How does an antibody grip a site that carries both kinds of charge? The target here is 2-amino-4-hydroxy-6-hydroxymethyldihydropteridine diphosphokinase, a folate-pathway enzyme from Synechococcales. Its site mixes acidic side chains with arginine-rich loops, and prolines and aromatic rings lie in between. A binder has to cover the nonpolar patches without leaving nearby charges stranded.

The target sequence: MSSSVPVAVALGSNLGQPLRQLRWASQQLALLAEPGSYRCSPWFRSAPVGGPPGQDDYINGVALLRAHGDAGLFLQRLQRLEHLAGRRPGPRWGPRPLDLDLLWWGEQQATGPHLRLPHPRWRERSFVLAPLAALEPGLRAPGETRTMGQLLRDCPMARPTRLA

The starting antibody Fv, heavy and light: VH: EVQLQQSGAELVRPGASVKLSCTASGFDFDYFRMHWVKQRPEQGLEWIGRIKVVNGLTEYDPSFQGKATITADTSSNTAYLELSSLTSEDTAVYYCTRPLGRPSGTLGYWGQGTSVTVSS VL: DIQMTQSPASLSASVGETVTITCRASGNIDGDLAWYQQKQGKSPQLLVYNADTLADGVPSRFSGSGSGTQYSLKINSLQPEDFGSYYCQHSDFGYLLTFGGGTKLEVK

This is the structural model for those sequences.
Amino acid sequence: MSSSVPVAVALGSNLGQPLRQLRWASQQLALLAEPGSYRCSPWFRSAPVGGPPGQDDYINGVALLRAHGDAGLFLQRLQRLEHLAGRRPGPRWGPRPLDLDLLWWGEQQATGPHLRLPHPRWRERSFVLAPLAALEPGLRAPGETRTMGQLLRDCPMARPTRLA
Amino acid sequence: EVQLQQSGAELVRPGASVKLSCTASGFDFDYFRMHWVKQRPEQGLEWIGRIKVVNGLTEYDPSFQGKATITADTSSNTAYLELSSLTSEDTAVYYCTRPLGRPSGTLGYWGQGTSVTVSS
Amino acid sequence: DIQMTQSPASLSASVGETVTITCRASGNIDGDLAWYQQKQGKSPQLLVYNADTLADGVPSRFSGSGSGTQYSLKINSLQPEDFGSYYCQHSDFGYLLTFGGGTKLEVK
Repeated sequence: MSSSVPVAVALGSNLGQPLRQLRWASQQLALLAEPGSYRCSPWFRSAPVGGPPGQDDYINGVALLRAHGDAGLFLQRLQRLEHLAGRRPGPRWGPRPLDLDLLWWGEQQATGPHLRLPHPRWRERSFVLAPLAALEPGLRAPGETRTMGQLLRDCPMARPTRLA
Repeated sequence: EVQLQQSGAELVRPGASVKLSCTASGFDFDYFRMHWVKQRPEQGLEWIGRIKVVNGLTEYDPSFQGKATITADTSSNTAYLELSSLTSEDTAVYYCTRPLGRPSGTLGYWGQGTSVTVSS
Repeated sequence: DIQMTQSPASLSASVGETVTITCRASGNIDGDLAWYQQKQGKSPQLLVYNADTLADGVPSRFSGSGSGTQYSLKINSLQPEDFGSYYCQHSDFGYLLTFGGGTKLEVK
């Protein structure tokens, strides 16, 4: 039986009912996790990155889980969840966009055009670091010497606001 | 300031391939998806596909499967569109675009377009 | 797949008139609809997103409306710079984009 590896996934949405989207996405990610390993952060609100002023704020979170198998196939499953988010049954009250990013897959390193692990920018983004630090401020990502709390403190990007 | 600077006009022969480029500045390139749109005068705007820059995953309109290949190079902040086996139907202006927000399909920023002419 | 049907295909109007362009989706799109303007020889520009939200810098004489499968772009008191082509667009939440066939707005 193959051993599982620690995995982190960033979640984001900003249109329609973003909390509904994110809660649905978290439920789906939990089904991909080794039983008992799934944790999801509180949600955080931040200003949109790289958009015009006055755009809707972005809602972010991070999931930690353990998983088996291939990182590339897991990334394809994340893409499938992004597509399904707009097509799931139920009331539709506006756009239902979803972003899921694979942050790391155990200790795996990849720099190819179709798979980059760890995610190249995760340490620079307060909307990733704040959810991670809220889950476990003492957590260290695979290959990191600084904790999530230390990384967040040193991050120059404006901090997002935690939602209840 | 968001800017999308596209490569210059192309005159190509049928059966050849062409690779168009789109260099981005003023934003975090690998945070977004980059889209390509084709425009022939009588057919209006046609979505070709997009790439999620950070991981290279692509999605194409079915009518462009096998015709178009979208890639991105994060070291140069450049997205590419390659068109293969060119025919007169490929004569068009090609736009690169970036959505308004990361998960959005609303195309807020557009390059100036690259004209491709396929002639014998 | 959602298909977008835009009407009319062309429209002649005079400066000062009010015009309405319509876009019908083949299924409920819940206001996930944008409008673009393209002037002769230029790139498209975003006018409206989320069916009724004006993009930055767009004059208030433009307005979008609609719900479900039926959507409209209204231009009050046409100005000379408003002539050109207009496109509606739906995205399947950022992954599958579908444009309407376009409306060419010409001076009468």

Residues are numbered sequentially along each chain, not by an antibody scheme. Every structure and outcome below is a computed prediction, and no binding has been measured. Each step makes one substitution in the template, the best design up to that point.

## Step 1: heavy G101

What does heavy G101->Q do in CDR-H3, where the glycine only grazes target Q55? The calculation disfavors it. No reliable pose emerges, so there are no new contacts to inspect. Glycine may be providing a backbone shape or a close fit that glutamine cannot match. The template keeps it.

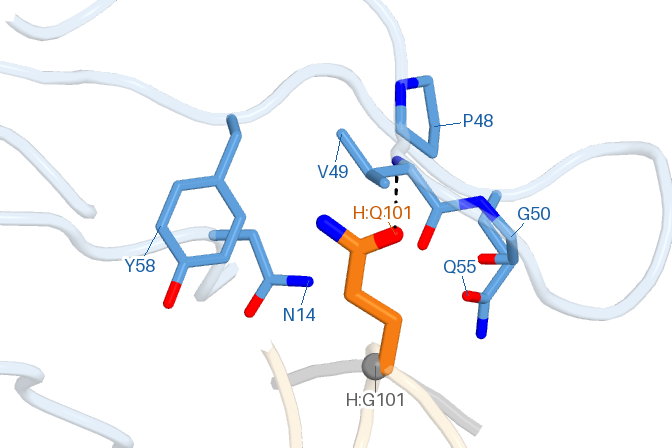
Heavy G101->Q near target Q55 and Y58, with the old side chain in gray, the new one in orange and target residues in blue. Here and below, any dashes link polar atoms that lie close in one sampled model; the description keeps to bonds found in a majority of the models.

## Step 2: light D30

Light D30, in CDR-L1, lies against target R92, W93 and G94 and hydrogen-bonds to the W93 backbone. How does D30->S compare? The prediction is essentially level, and the template stays. Serine hydrogen-bonds to the backbone of target P91 instead, while heavy L100 loses its backbone hydrogen bond to target Q55. The negative charge at light 30 appears dispensable.

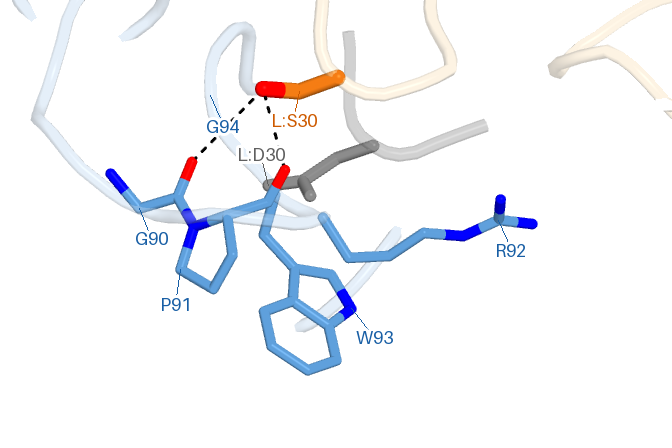
Light D30->S beside target P91, R92, W93 and G94.

## Step 3: heavy V54

What follows from heavy V54->N in CDR-H2? The valine rests on target H119 and P120, and its backbone hydrogen-bonds to target R116. This variant comes out behind in the prediction, without a dependable docking arrangement. Asparagine is similar in size but polar, so it probably makes a poorer partner for those rings. Valine stays.

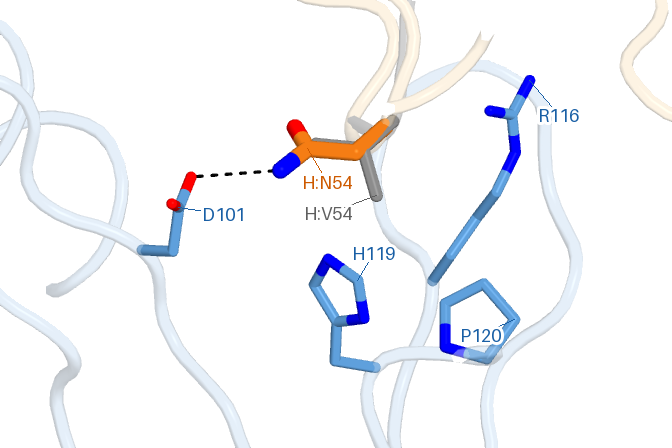
Heavy V54->N with target R116, H119 and P120.

## Step 4: light D30

How does a ring, light D30->H, fare where aspartate meets target R92, W93 and G94? The calculation has no real preference, so the template is unchanged. Histidine leans on W93 without the hydrogen bond to its backbone, and heavy P103 loses contact with target D99. The target loop seems to accept quite different neighbors here.

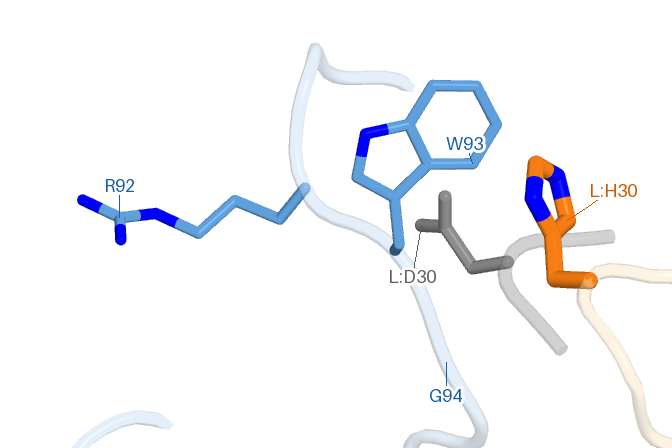
Light D30->H beside target R92, W93 and G94.

## Step 5: heavy R102

Heavy R102 reaches from CDR-H3 to target Y58 and D99 and forms a salt bridge with target D101, though it also sits near the like charge of target R125. What happens with R102->L? The modelled interface deteriorates sharply, and the antibody cannot be placed with confidence. Leucine offers nothing to the aspartates, and that loss likely outweighs any relief from repulsion. Arginine is retained.

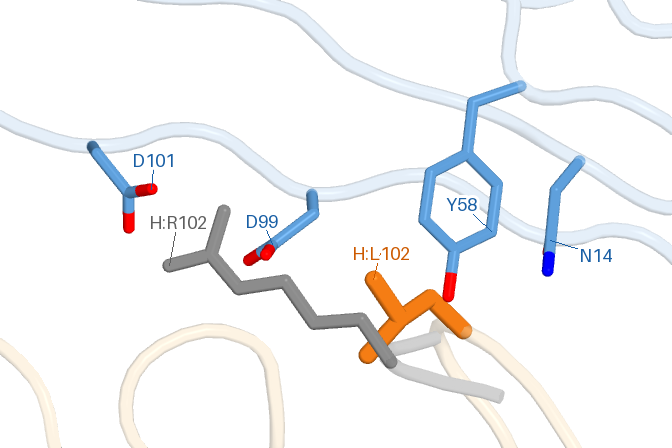
Heavy R102->L with target Y58, D99 and D101.

## Step 6: light D30

Does a longer acid, light D30->E, alter the fit that aspartate makes with target R92, W93 and G94? The modelled interface is about as good as before, and the template stands. Glutamate keeps the hydrogen bond to the W93 backbone and both touches R92 and forms a salt bridge with it, while light F93 loses contact with target R96. A new ion pair need not bring a net gain, perhaps because water competes for it.

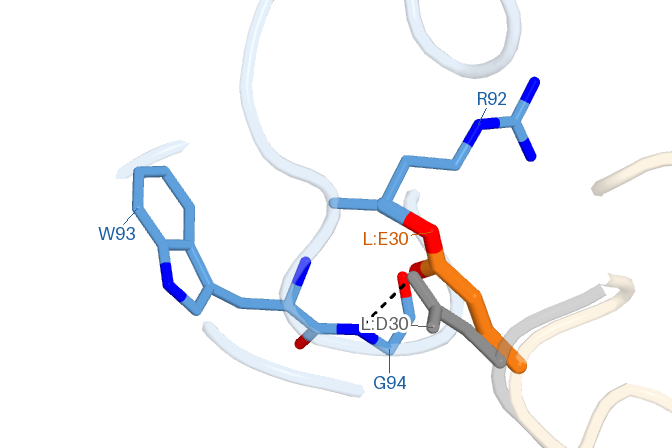
Light D30->E beside target R92, W93 and G94.

## Step 7: heavy Y31

In CDR-H1, heavy Y31 nestles against target V49, R125 and F127. What does the larger ring of Y31->W do there? It is favored by the calculation and joins the template. Tryptophan keeps those partners and also reaches target Y58. Its broader face probably fills this largely nonpolar patch more completely.

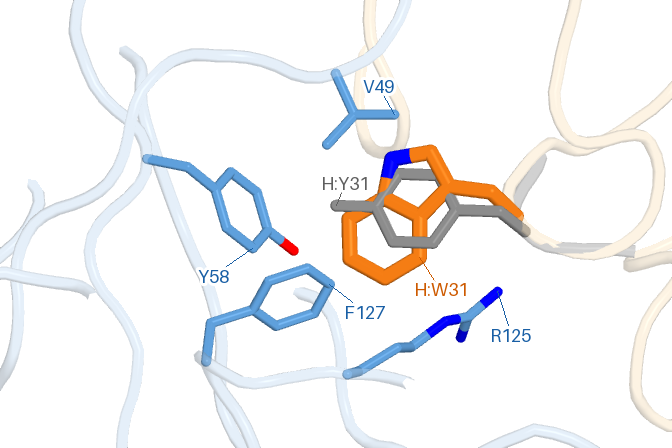
Heavy Y31->W among target V49, Y58, R125 and F127.

## Step 8: heavy V54

What about heavy V54->I, which adds a carbon to the side chain resting on target H119 and P120? The two designs are about even in the prediction, and valine remains. Isoleucine touches the same residues, and elsewhere heavy P103 picks up target L98. Taken with the asparagine result, this suggests that nonpolar character matters more here than exact size.

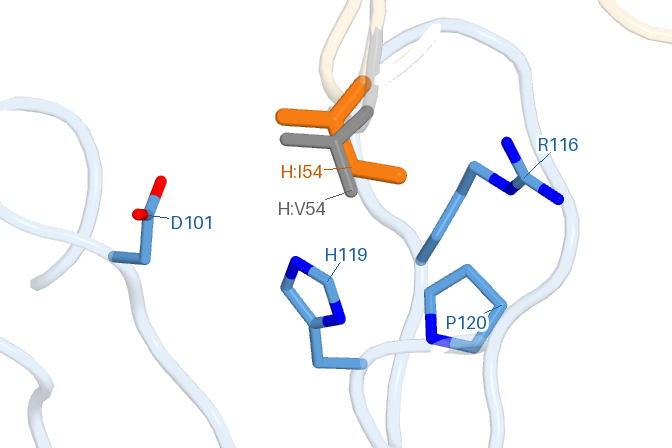
Heavy V54->I with target R116, H119 and P120.

## Step 9: heavy G101

With tryptophan now at heavy 31, how does heavy G101->Q fare? The glycine still makes only glancing contact with target Q55. The variant comes out far behind in the prediction, with no trustworthy pose, and is set aside. Two templates now point the same way: a residue that hardly meets the target can still matter, plausibly by shaping its own loop.

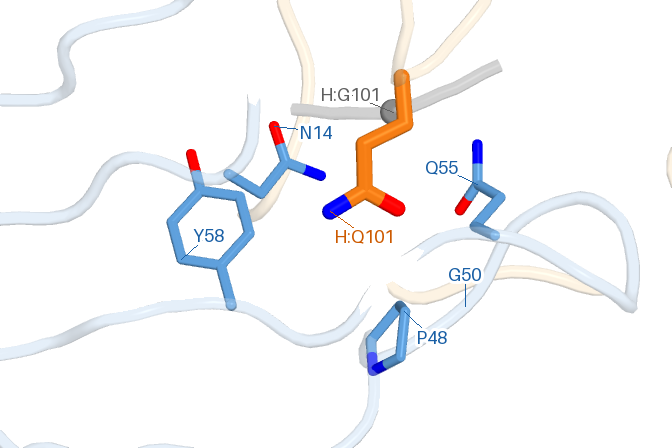
Heavy G101->Q near target G50, Q55 and Y58.

## Step 10: heavy W31

Heavy W31 spans target V49, Y58, R125 and F127. How does phenylalanine, W31->F, serve in its place? The calculation strongly disfavors it and settles on no convincing complex, so tryptophan stays. Aromaticity alone seems insufficient. Both tyrosine and tryptophan reach farther and carry a hydrogen-bond donor, and either feature could matter, although neither is seen making a hydrogen bond to the target.

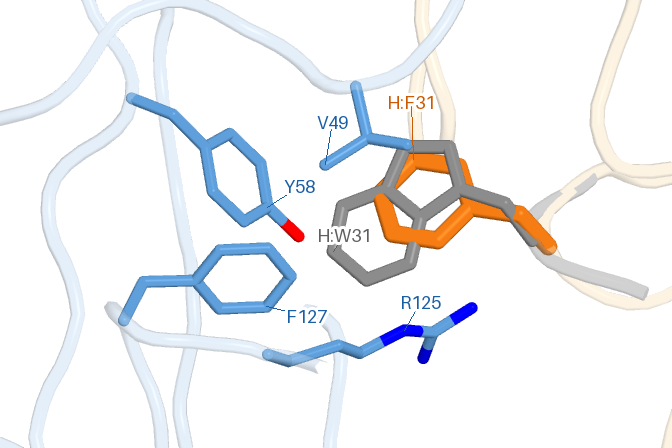
Heavy W31->F among target V49, Y58, R125 and F127.

## Step 11: heavy D28

What is the effect of heavy D28->H, at a CDR-H1 aspartate that forms salt bridges with target R121 and R125? The modelled interface deteriorates badly, leaving the binding geometry uncertain. Histidine is mostly neutral and cannot supply the countercharge for these arginines, which is the likely cause. The template keeps its aspartate.

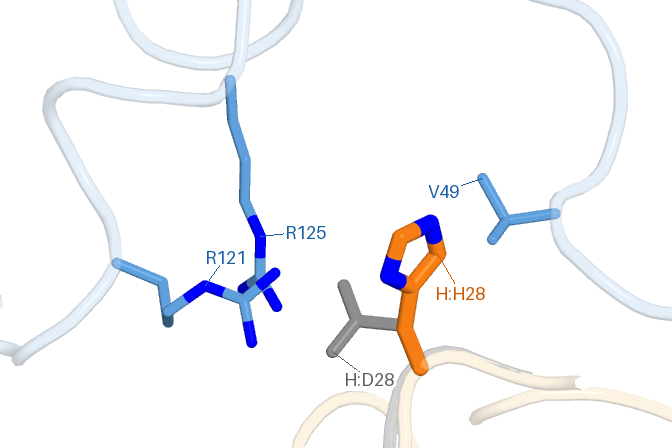
Heavy D28->H, with the variant laid onto the earlier design's pose, near target R121 and R125.

## Step 12: heavy R102

In the current template, heavy R102 pairs with target D99 and D101 while still lying close to target R125. What does reversing its charge with R102->E do? The design falls far behind in the prediction, and no pose can be trusted. Glutamate might suit R125, but it would confront the aspartates. Since leucine also fares badly, a positive charge is probably what this position needs, and arginine stays.

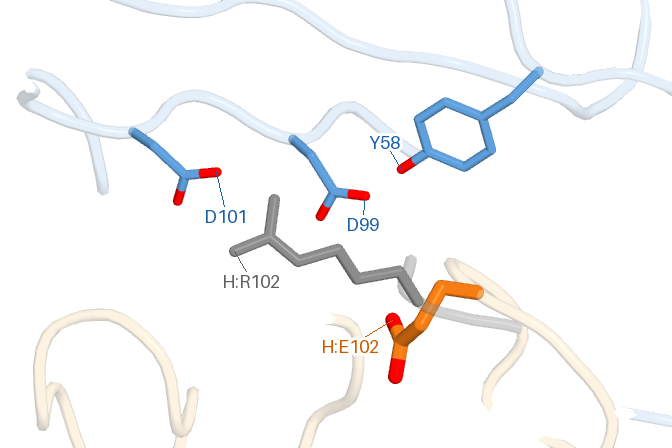
Heavy R102->E with target Y58, D99 and D101.

## Step 13: heavy Y109

Heavy Y109, at the end of CDR-H3, just brushes target G50 and P52. Does Y109->Q make a difference? Very little, according to the calculation, and the template is left alone. Glutamine makes no persistent contact with the target, and heavy D30 stops packing against target R121. The tyrosine ring appears peripheral to the interface.

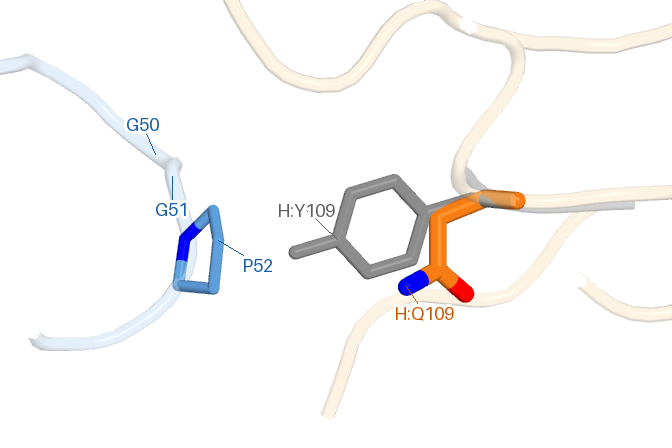
Heavy Y109->Q near target G50, G51 and P52.

## Step 14: light D32

Light D32, in CDR-L1, sits against target P95. What comes of D32->V? The modelled interface improves, and valine is carried forward. It touches the same proline, so the gain is not explained by a new partner. More likely the match is better: a proline ring offers a carboxylate no hydrogen bond, whereas valine can cover it without the cost of shielding a charge from water.

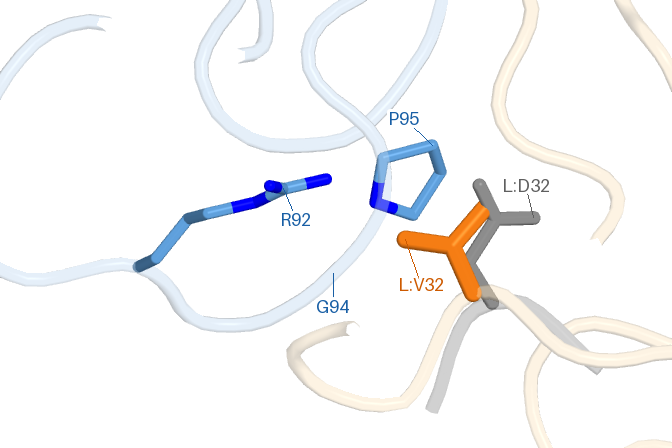
Light D32->V beside target G94 and P95.

## Step 15: heavy F32

What happens with heavy F32->H, at a CDR-H1 ring that only skims target V49 in this template? It is heavily disfavored by the calculation, and phenylalanine is kept. Histidine has no lasting target contact, but its neighbors shift. Heavy W31 leaves target Y58 and picks up target D101 and H119, heavy V54 loses target P120, and heavy D28 gains packing against target R125. Phenylalanine may therefore act as a support that positions the surrounding residues.

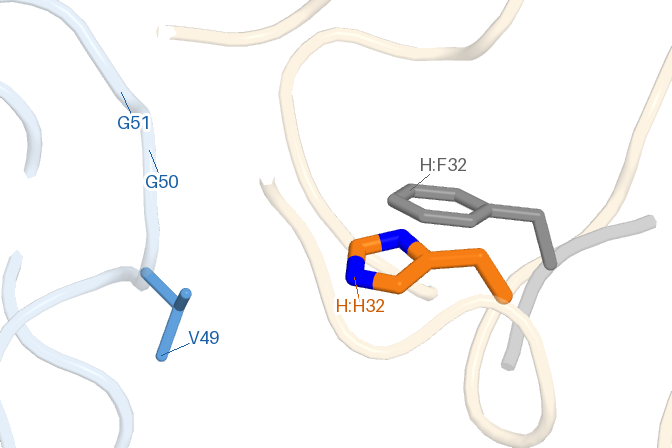
Heavy F32->H near target V49, G50 and G51.

## Step 16: light D92

Light D92, in CDR-L3, now forms a salt bridge with target R92. How does the neutral amide of D92->Q compare? It comes out ahead in the prediction and enters the template. Glutamine lies against target G86, P95 and R96 and hydrogen-bonds to the backbone of G94 and R96. Meanwhile light D30 leaves target R92 and forms a salt bridge with R96. The longer side chain, able to donate hydrogen bonds as well as accept them, seems to fit this loop well enough to outweigh the lost ion pair.

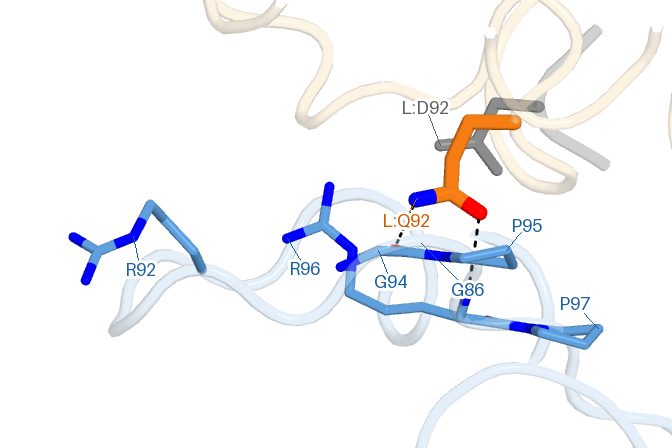
Light D92->Q among target G86, R92, G94, P95, R96 and P97.

## What the target wants

The best design combines heavy Y31->W with light D32->V/D92->Q. It comes out far ahead of the starting antibody in the prediction, although confidence in its modelled interface is only moderate.

Its sequence: VH: EVQLQQSGAELVRPGASVKLSCTASGFDFDWFRMHWVKQRPEQGLEWIGRIKVVNGLTEYDPSFQGKATITADTSSNTAYLELSSLTSEDTAVYYCTRPLGRPSGTLGYWGQGTSVTVSS VL: DIQMTQSPASLSASVGETVTITCRASGNIDGVLAWYQQKQGKSPQLLVYNADTLADGVPSRFSGSGSGTQYSLKINSLQPEDFGSYYCQHSQFGYLLTFGGGTKLEVK

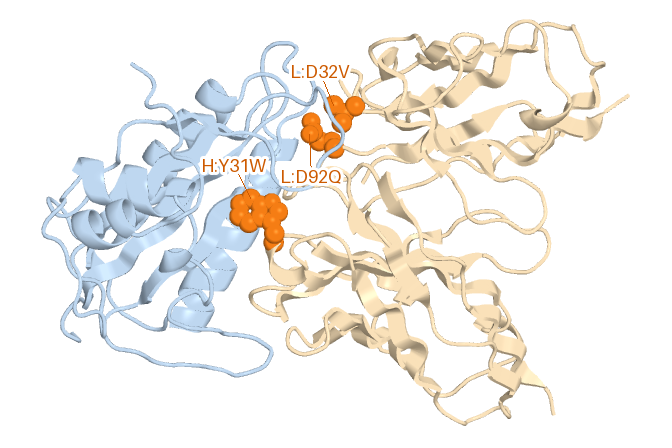
The final complex, with the target in pale blue, the binder in pale orange and the side chains that differ from the start as orange spheres.

On the heavy chain, the predictions favor matched charges. Heavy R102 faces target D99 and D101, in an acidic patch with E82 that heavy R33 and K52 also engage. Heavy D28 and D30 meet the basic patch of target R121 and R125. Of these, only R102 and D28 are probed by substitution, and every replacement tried is strongly disfavored.

The predictions also favor tryptophan at heavy 31, against target V49, Y58, R125 and F127, and valine or isoleucine at heavy 54, over target H119 and P120. On the light chain, neutral side chains are preferred at two places along the target's arginine-rich loop: valine at 32 against P95, and glutamine at 92 for hydrogen bonds to the backbone. Light 30 and heavy 109 tolerate the alternatives tried.

The changes to avoid, by these calculations, are losing the charge at heavy 28 or 102, shrinking heavy 31 to phenylalanine, and putting a polar side chain at heavy 54. Heavy G101 and F32 are also best left in place, since their small contacts with the target understate how much the modelled complex depends on them.